The target is a DUF5348 domain-containing protein from Paenibacillaceae.

Target sequence: MTPEPTKEGMIEGYITLGHEGGGSLRHFVSGEKVHAGSYIEVKFGDGWIKGRYEWSFCQGDPIQIRSGRNESFYINEGSLVRIRN

Starting nanobody, numbered sequentially along the chain: EVQLVESGGGLVQPGGSLRLSCAASGFTFSKSIMSWVRQAPGKGLEWVAVISHDGAGIDYVDSVKGRFTISRDNAKKSLYLQMNSLRAEDTAVYYCARNKSKFSSYFEDDYDVRGQGTLVTVSS

Structure prediction before any mutation:
């Protein structure tokens, strides 16, 4: 299934852990790789919280969402998110 | 004293290759997430690549994927950037940087140590 933009080029899905083709451990959303520093929105209530994706590259560690230079929160794999296409 | 010292920069033609090195001292290198960042003339800092403490996690800015390879040698306390298929837009001062936390970082304020830099000039 090809991911479809849902809001001006956004790809929505549940964030999951996988391996980039024989390479590094990383997260995916609907088949698209999530890169360090990628813009990401996290579903919260009826809205979306904007931030930047960061991670430790250690399986089992939570995903950090940087909403500002000194503001962050954490989500786990299986959270509903959307990323830019 | 915490120090990072970059080397390996120089003048290279488009399509050429360079290998940058960074020697670390004064901290437990093997416990730190490390990054390469660069600054083109008149521009702000741009994150280029990140590598986890054990080397198992690696990521790159889109513009260098497939061309640059970050690596580290914890026994030698060294960080490397192999740069292939260089382009004019890769011209910059390249810095080795230590992340403040165990997480990758997009924001330049999240690096607490960087070296003096090494200049890479890609010109015909």
């Amino acid at each position: 299934m090809t991911p479809e933009p849902t809001k001006e080029g956004m790809i929505e899905g549940y964030i999951t852990l996988g391996h980039e083709g024989g390479g590094s451990l990383r997260h995916f959303v609907s088949g698209e790789k999530v890169h360090a520093g990628s813009y990401i929105e996290v579903k919260f209530g009826d809205g979306w919280i904007k931030g930047r994706y960061e991670w430790s590259f250690c399986q089992g560690d939570p995903i950090q969402i940087r909403s500002g230079r000194n503001e962050s929160f954490y989500i786990n794999e299986g959270s509903l998110v959307r990323i830019r296409n | 004293e915490v120090q990072l010292v970059e080397s390996g920069g120089g003048l290279v033609q488009p399509g050429g290759s360079l290998r940058l090195s960074c020697a670390a001292s004064g901290f437990t290198f093997s416990k730190s997430i490390m990054s390469w960042v660069r600054q083109a003339p008149g521009k702000g800092l741009e994150w280029v690549a990140v590598i986890s403490h054990d080397g198992a996690g690696i990521d790159y800015v889109d513009s260098v994927k497939g061309r640059f390879t970050i690596s580290r040698d914890n026994a030698k306390k060294s960080l490397y950037l192999q740069m292939n298929s260089l382009r004019a837009e890769d011209t910059a001062v390249y810095y080795c940087a230590r992340n403040k936390s165990k997480f990758s970082s997009y924001f330049e304020d999240d690096y607490d140590v960087r070296g003096q830099g090494t200049l890479v000039t890609v010109s015909s």

All structures here, and all judgments of whether a mutation strengthens, weakens or preserves binding, are computed rather than measured.

The first variant is I33M+I58Q. The binder's I33, in CDR1, only grazes target S56, while I58, in CDR2, hydrogen-bonds through its backbone to target R26. Predicted binding is stronger, and this becomes the best design so far. M33 rests against target S56 and F57, and Q58 keeps the backbone bond. Methionine's longer reach may explain the gain, though neither mutation is tested alone.

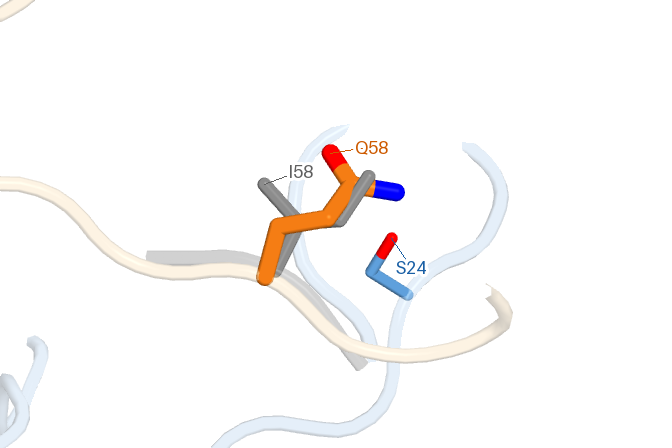
I58Q near target S24, with the old side chain in gray, the new one in orange and the target in blue. The close-ups each come from a single predicted structure, whose polar contacts are dashed; a bond that most other predictions lack is treated as absent in the text.

F103R replaces a CDR3 ring that nestles among target E54, W55, S56, P62, Q64 and Y74. The variant ranks lower, so F103 stays. Arginine keeps only the Q64 contact, and the neighboring binder residue K102 loses its hold on target S56 and D61. This partly aromatic patch probably suits a flat, nonpolar ring better than a flexible, charged chain.

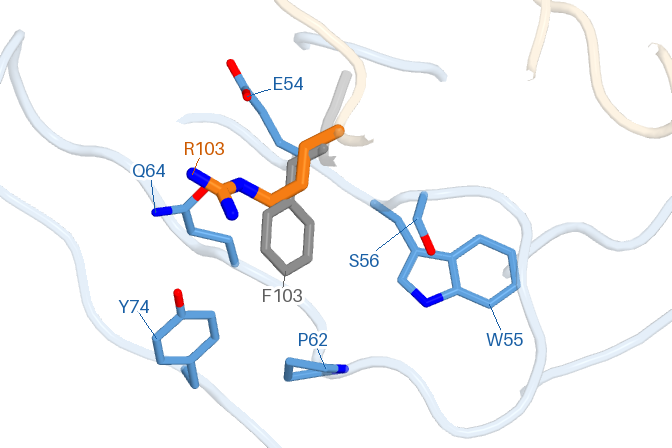
F103R among target E54, W55, S56, P62, Q64 and Y74.

In CDR2, H53R alters a histidine that just brushes target C58. Computed binding is essentially unchanged, and the mutation is not kept. Arginine engages C58 no better, and elsewhere the salt bridge from binder D109 to target R69 drops out.

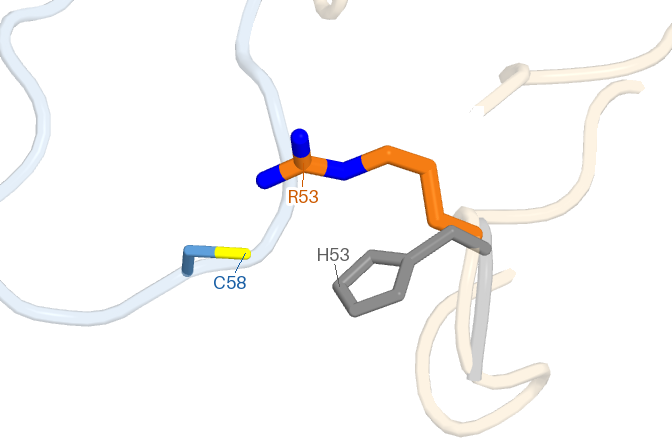
H53R beside target C58.

F107D puts an acid in place of a CDR3 ring lying against target R66. It ranks about level with the best design so far, which keeps F107. Aspartate hardly reaches R66, so either the ring contributes little or a negative charge near the target's arginines makes up for it.

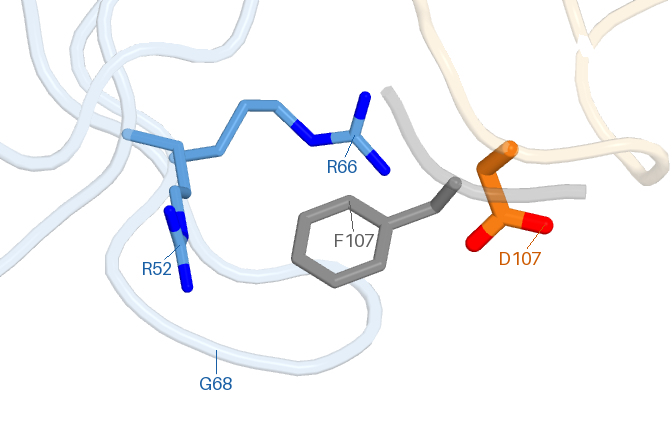
F107D with target R52, R66 and G68.

Next door is Y106R. The tyrosine packs against target G37 and R52, and its backbone hydrogen-bonds to target E54. Computed binding goes up, and the mutation is carried forward. Arginine still touches G37 and adds a hydrogen bond to the backbone of target A36, while binder positions 105 and 106 lose their backbone bonds to E54. The new bond may help, but the contacts don't clearly explain why the trade pays.

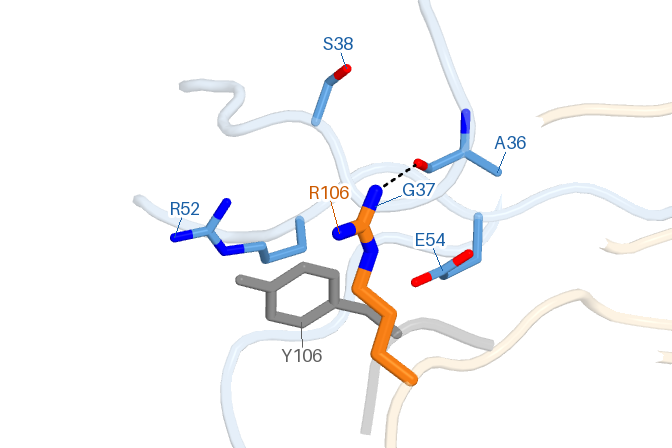
Y106R with target A36, G37, R52 and E54.

D59E lengthens a busy CDR2 residue, which forms a salt bridge with target R26 and both packs against and hydrogen-bonds to target H35 and A36. The change is expected to hurt and is dropped. Glutamate reproduces those contacts, but the binder's framework residue K65 lets go of H35. The extra methylene may disturb a closely fitted polar network.

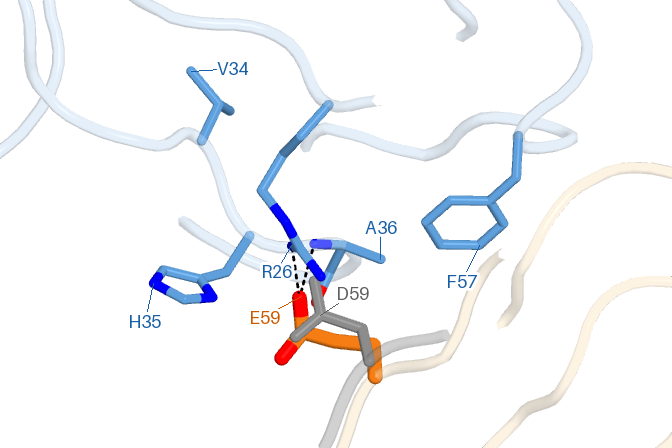
D59E with target R26, H35 and A36.

M33N+D59T+R106Y+D110Q touches several sites: M33 on target S56 and F57, the D59 network, R106 by target A36 and G37, and D110's salt bridge to target R66. Predicted binding is far weaker, and the set is discarded. The model finds no reliable placement for the binder. Removing acids that pair with target arginines is a plausible cause, but no one mutation can be blamed.

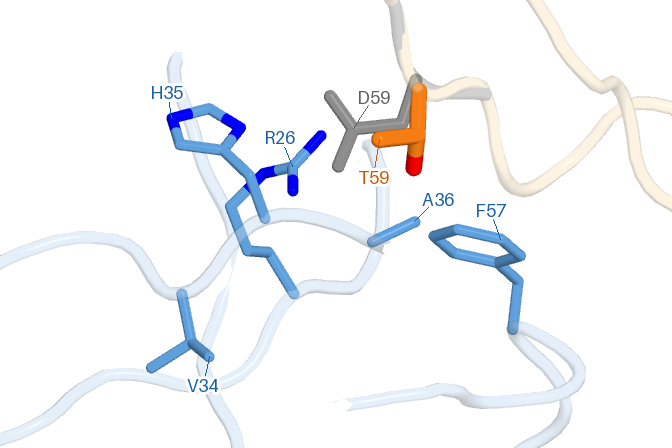
D59T near target R26, H35 and A36, with the variant laid onto the earlier design's pose.

D109E extends the CDR3 acid that pairs with target R69. The ranking holds steady, and D109 remains. Glutamate preserves the salt bridge and adds some packing against R69, suggesting that length matters less here than at binder position 59.

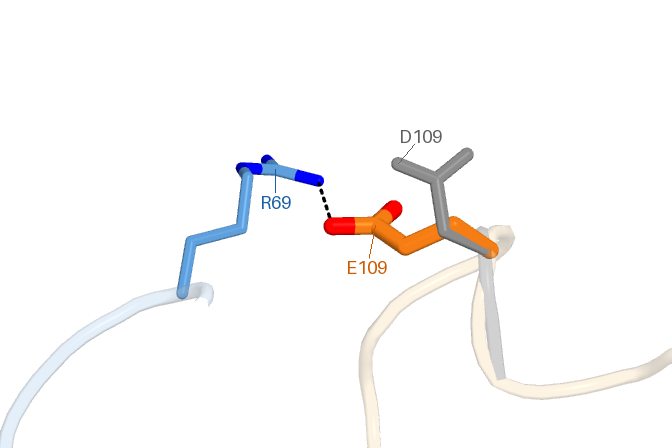
D109E beside target R69.

In G57R+S104T+S105T+F107Y, the outgoing G57 and S105 make only glancing contact. S104 hydrogen-bonds to target E54 and the W55 backbone, and F107 lies along target R66, G68 and R69. Computed binding scarcely moves, so none is adopted. T104 retains serine's bonds while touching target A36 and F57, and T105 and Y107 behave like their predecessors. R57 reaches target L25 and F57, yet the added contacts bring no net gain.

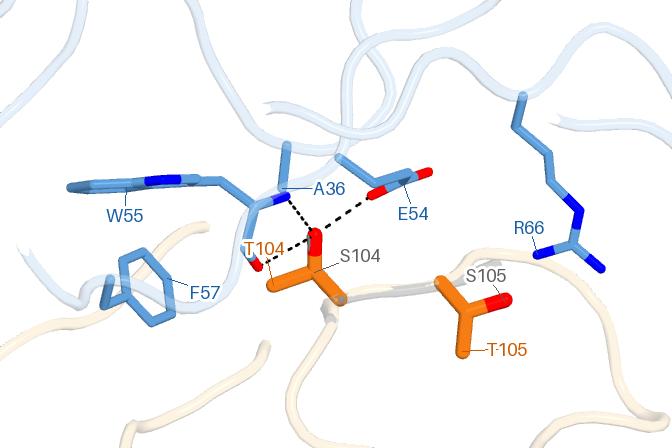
S104T+S105T with target A36, E54, W55, F57 and R66.

H53R returns, now with R106 in place and the histidine still skimming target C58. Again the predicted effect is neutral, and H53 is retained. Arginine also only skims C58, as would fit a position on the interface's rim.

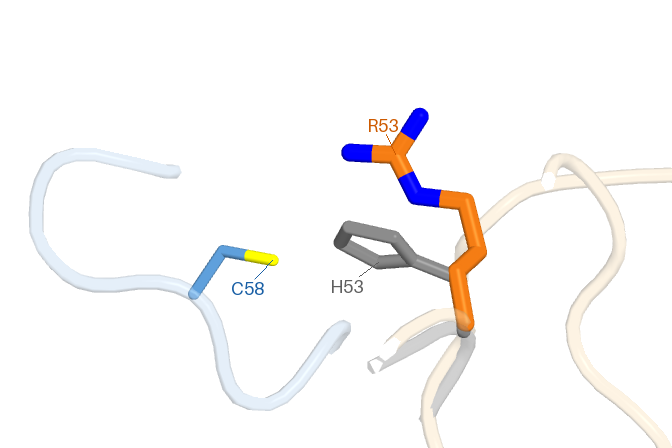
H53R next to target C58.

S104K swaps the small hydroxyl residue bonded to target E54 and W55 for a long, positive one. Computed binding falls sharply, and serine stays. No dependable pose emerges. Although lysine could in principle pair with E54, it probably cannot fit while the loop hugs the W55 backbone.

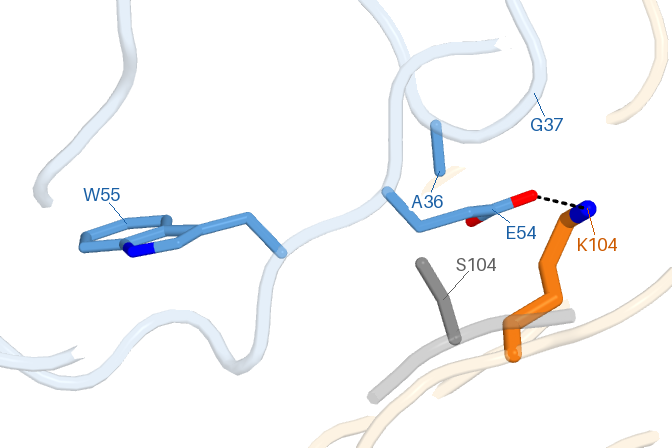
S104K with target A36, G37, E54 and W55.

K31S+S32Y+A56G+S105G spans all three CDRs. K31 and S32 have no consistent target partner, A56 makes a backbone hydrogen bond to target S24, and S105 grazes target E54 and R66. The variant is superior by the score and becomes the best design so far. G56 now bonds backbone to backbone with target L25, while the other three gain no contacts. Some packing is lost elsewhere, including binder F107 on R66. Glycine's flexibility may let the loops settle better, but the credit cannot be divided.

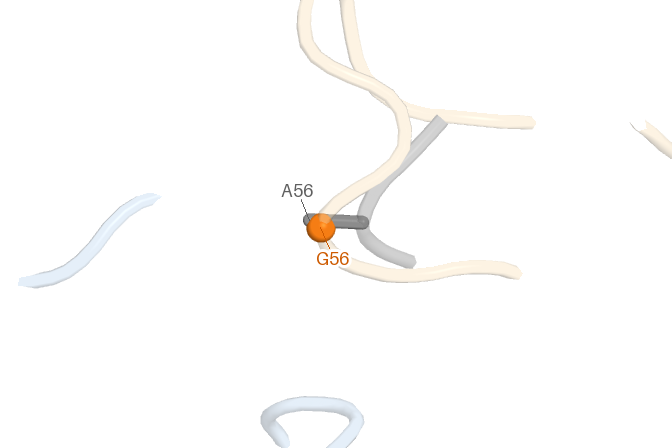
A56G, with no target residue close enough to be drawn.

R106F+F107G removes an arginine that now sits against target R52, despite their like charges, and a ring resting on target R69. The pair ranks far lower and is rejected. F106 contacts target A36, G37 and E54, while G107 holds on to nothing. Since aspartate was tolerated at 107, losing that ring seems an incomplete explanation. The missing arginine or an overly floppy loop may contribute.

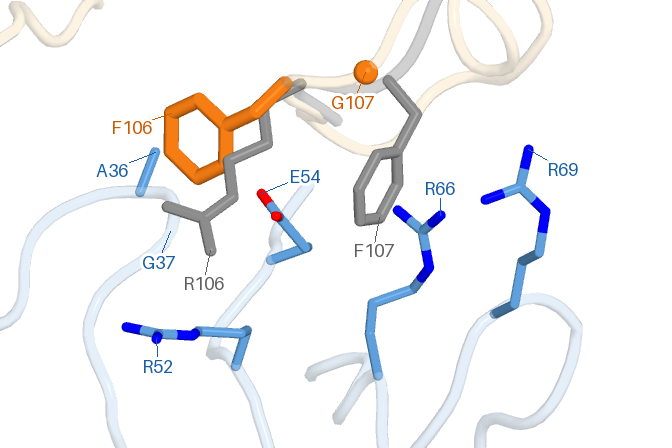
R106F+F107G with target A36, G37, R52, E54 and R69.

K102N changes the CDR3 lysine that leans on target S56 and forms a salt bridge with target D61. Predicted binding is much weaker, so lysine is kept. Asparagine makes neither contact and only brushes target E54 and Q64, while binder F103 shifts off target W55 and P62 toward E54 and R66. The lysine likely both supplies a charge pair and steadies its aromatic neighbor.

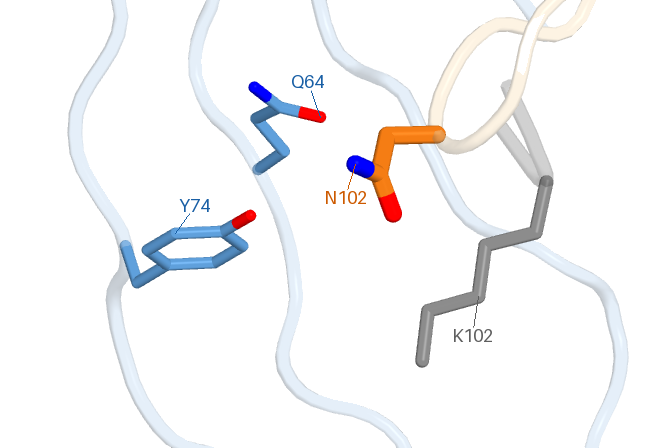
K102N near target Q64 and Y74, with the old binder laid onto the new pose.

S104R revisits the serine that bonds to target E54 and W55. It is inferior by the score and is set aside. Arginine gains a salt bridge to E54 and packs against target A36 and G37, but the W55 backbone bonds vanish, as do the bonds from binder Q58 to target S24 and binder K65 to target H35. A new charge pair apparently cannot repay that disruption.

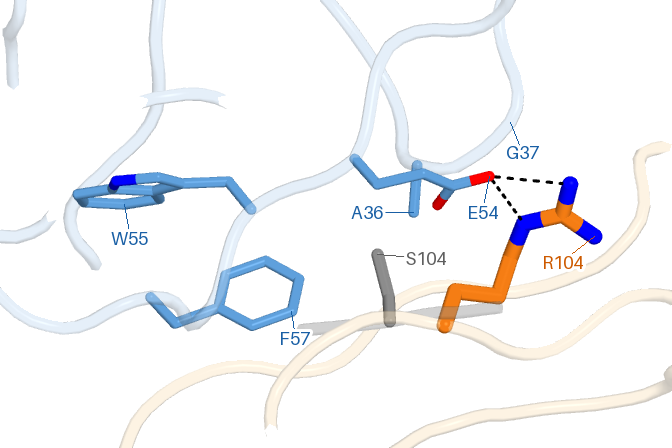
S104R with target A36, G37, E54 and W55.

Next comes Q58T+S101G+K102P+R106F. Q58 bonds to target S24 and R26, S101 has no stable partner, K102 engages target S56 and D61, and R106 lies against target R52. Computed binding goes down steeply, and nothing is carried forward. The S24 bond and D61 salt bridge disappear, F106 rests on target G37, and binder S104 loses its backbone pairing with target W55. Losing K102 is a reasonable suspect given K102N, though the other mutations may share the cost.

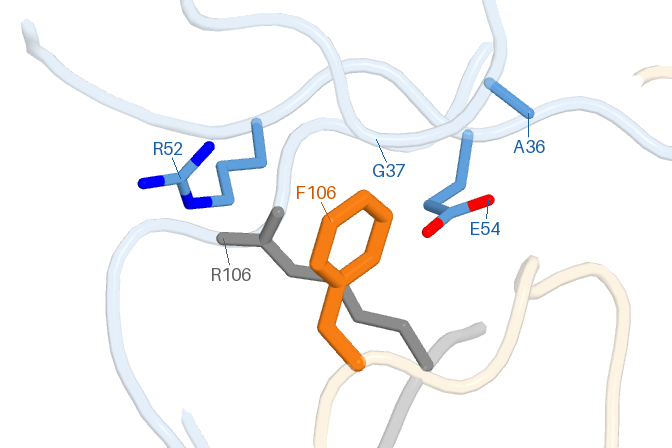
R106F with target A36, G37, R52 and E54.

S104L+G105E replaces the serine bonded to target E54 and W55, along with a glycine lightly touching target E54 and R66. This is expected to hurt badly, and both are dropped. The binder's position becomes too uncertain to read contacts from. Leucine is bulkier and lacks a hydroxyl, and glutamate brings negative charge near E54, so either could be responsible.

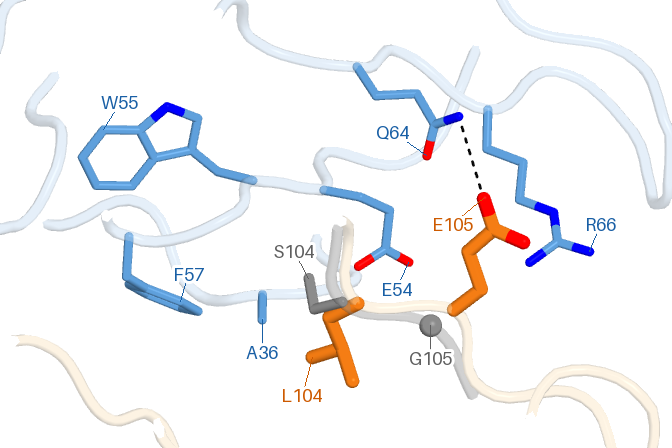
S104L+G105E with target E54, W55, F57 and R66.

In M33G+S52K+G56S+R106V, the outgoing M33 packs against target S56 and F57, which binder S52 also grazes. G56 pairs with the backbone of target L25, and R106 touches target R52. The variant ranks far below the best design so far and is not kept. With no trustworthy pose, lost packing and crowding near F57 are only possible explanations.

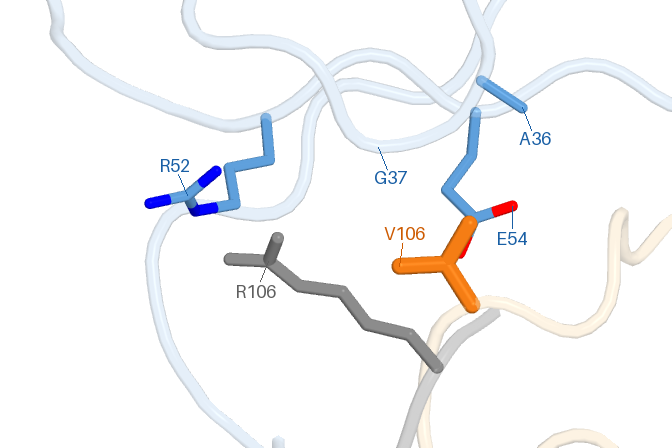
R106V with target A36, G37, R52 and E54.

The best design overall carries K31S+S32Y+I33M+A56G+I58Q+S105G+Y106R. Its predicted binding is far stronger than the starting nanobody's, and its interface is modelled with moderate confidence.

Final sequence: EVQLVESGGGLVQPGGSLRLSCAASGFTFSSYMMSWVRQAPGKGLEWVAVISHDGGGQDYVDSVKGRFTISRDNAKKSLYLQMNSLRAEDTAVYYCARNKSKFSGRFEDDYDVRGQGTLVTVSS

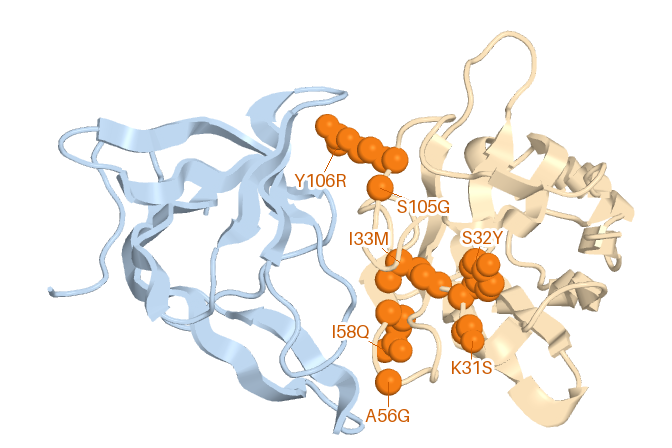
The final complex, with the target in pale blue, the binder in pale orange and side chains that differ from the start as orange spheres.

Against this target, the predictions favor a binder anchored by CDR3 positions 102 to 104: a lysine that reaches target D61, an aromatic ring against target W55, P62, Q64 and Y74, and a small hydroxyl residue that bonds to target E54 and the W55 backbone. In CDR2, they prefer aspartate over glutamate at 59, facing target R26, H35 and A36. Arginine is favored over tyrosine at binder position 106, for reasons the contacts leave unclear. The binder's M33, Q58 and G56 add packing and hydrogen bonds, though each is supported only as part of a group. Its acids at 109 and 110 meet target R69 and R66.

Binder positions 53, 107 and 109 tolerate the single substitutions tried, without gain. The changes to avoid, by these predictions, are removing the lysine at 102, trading the ring at 103 for arginine, lengthening the acid at 59 and putting a large side chain at 104.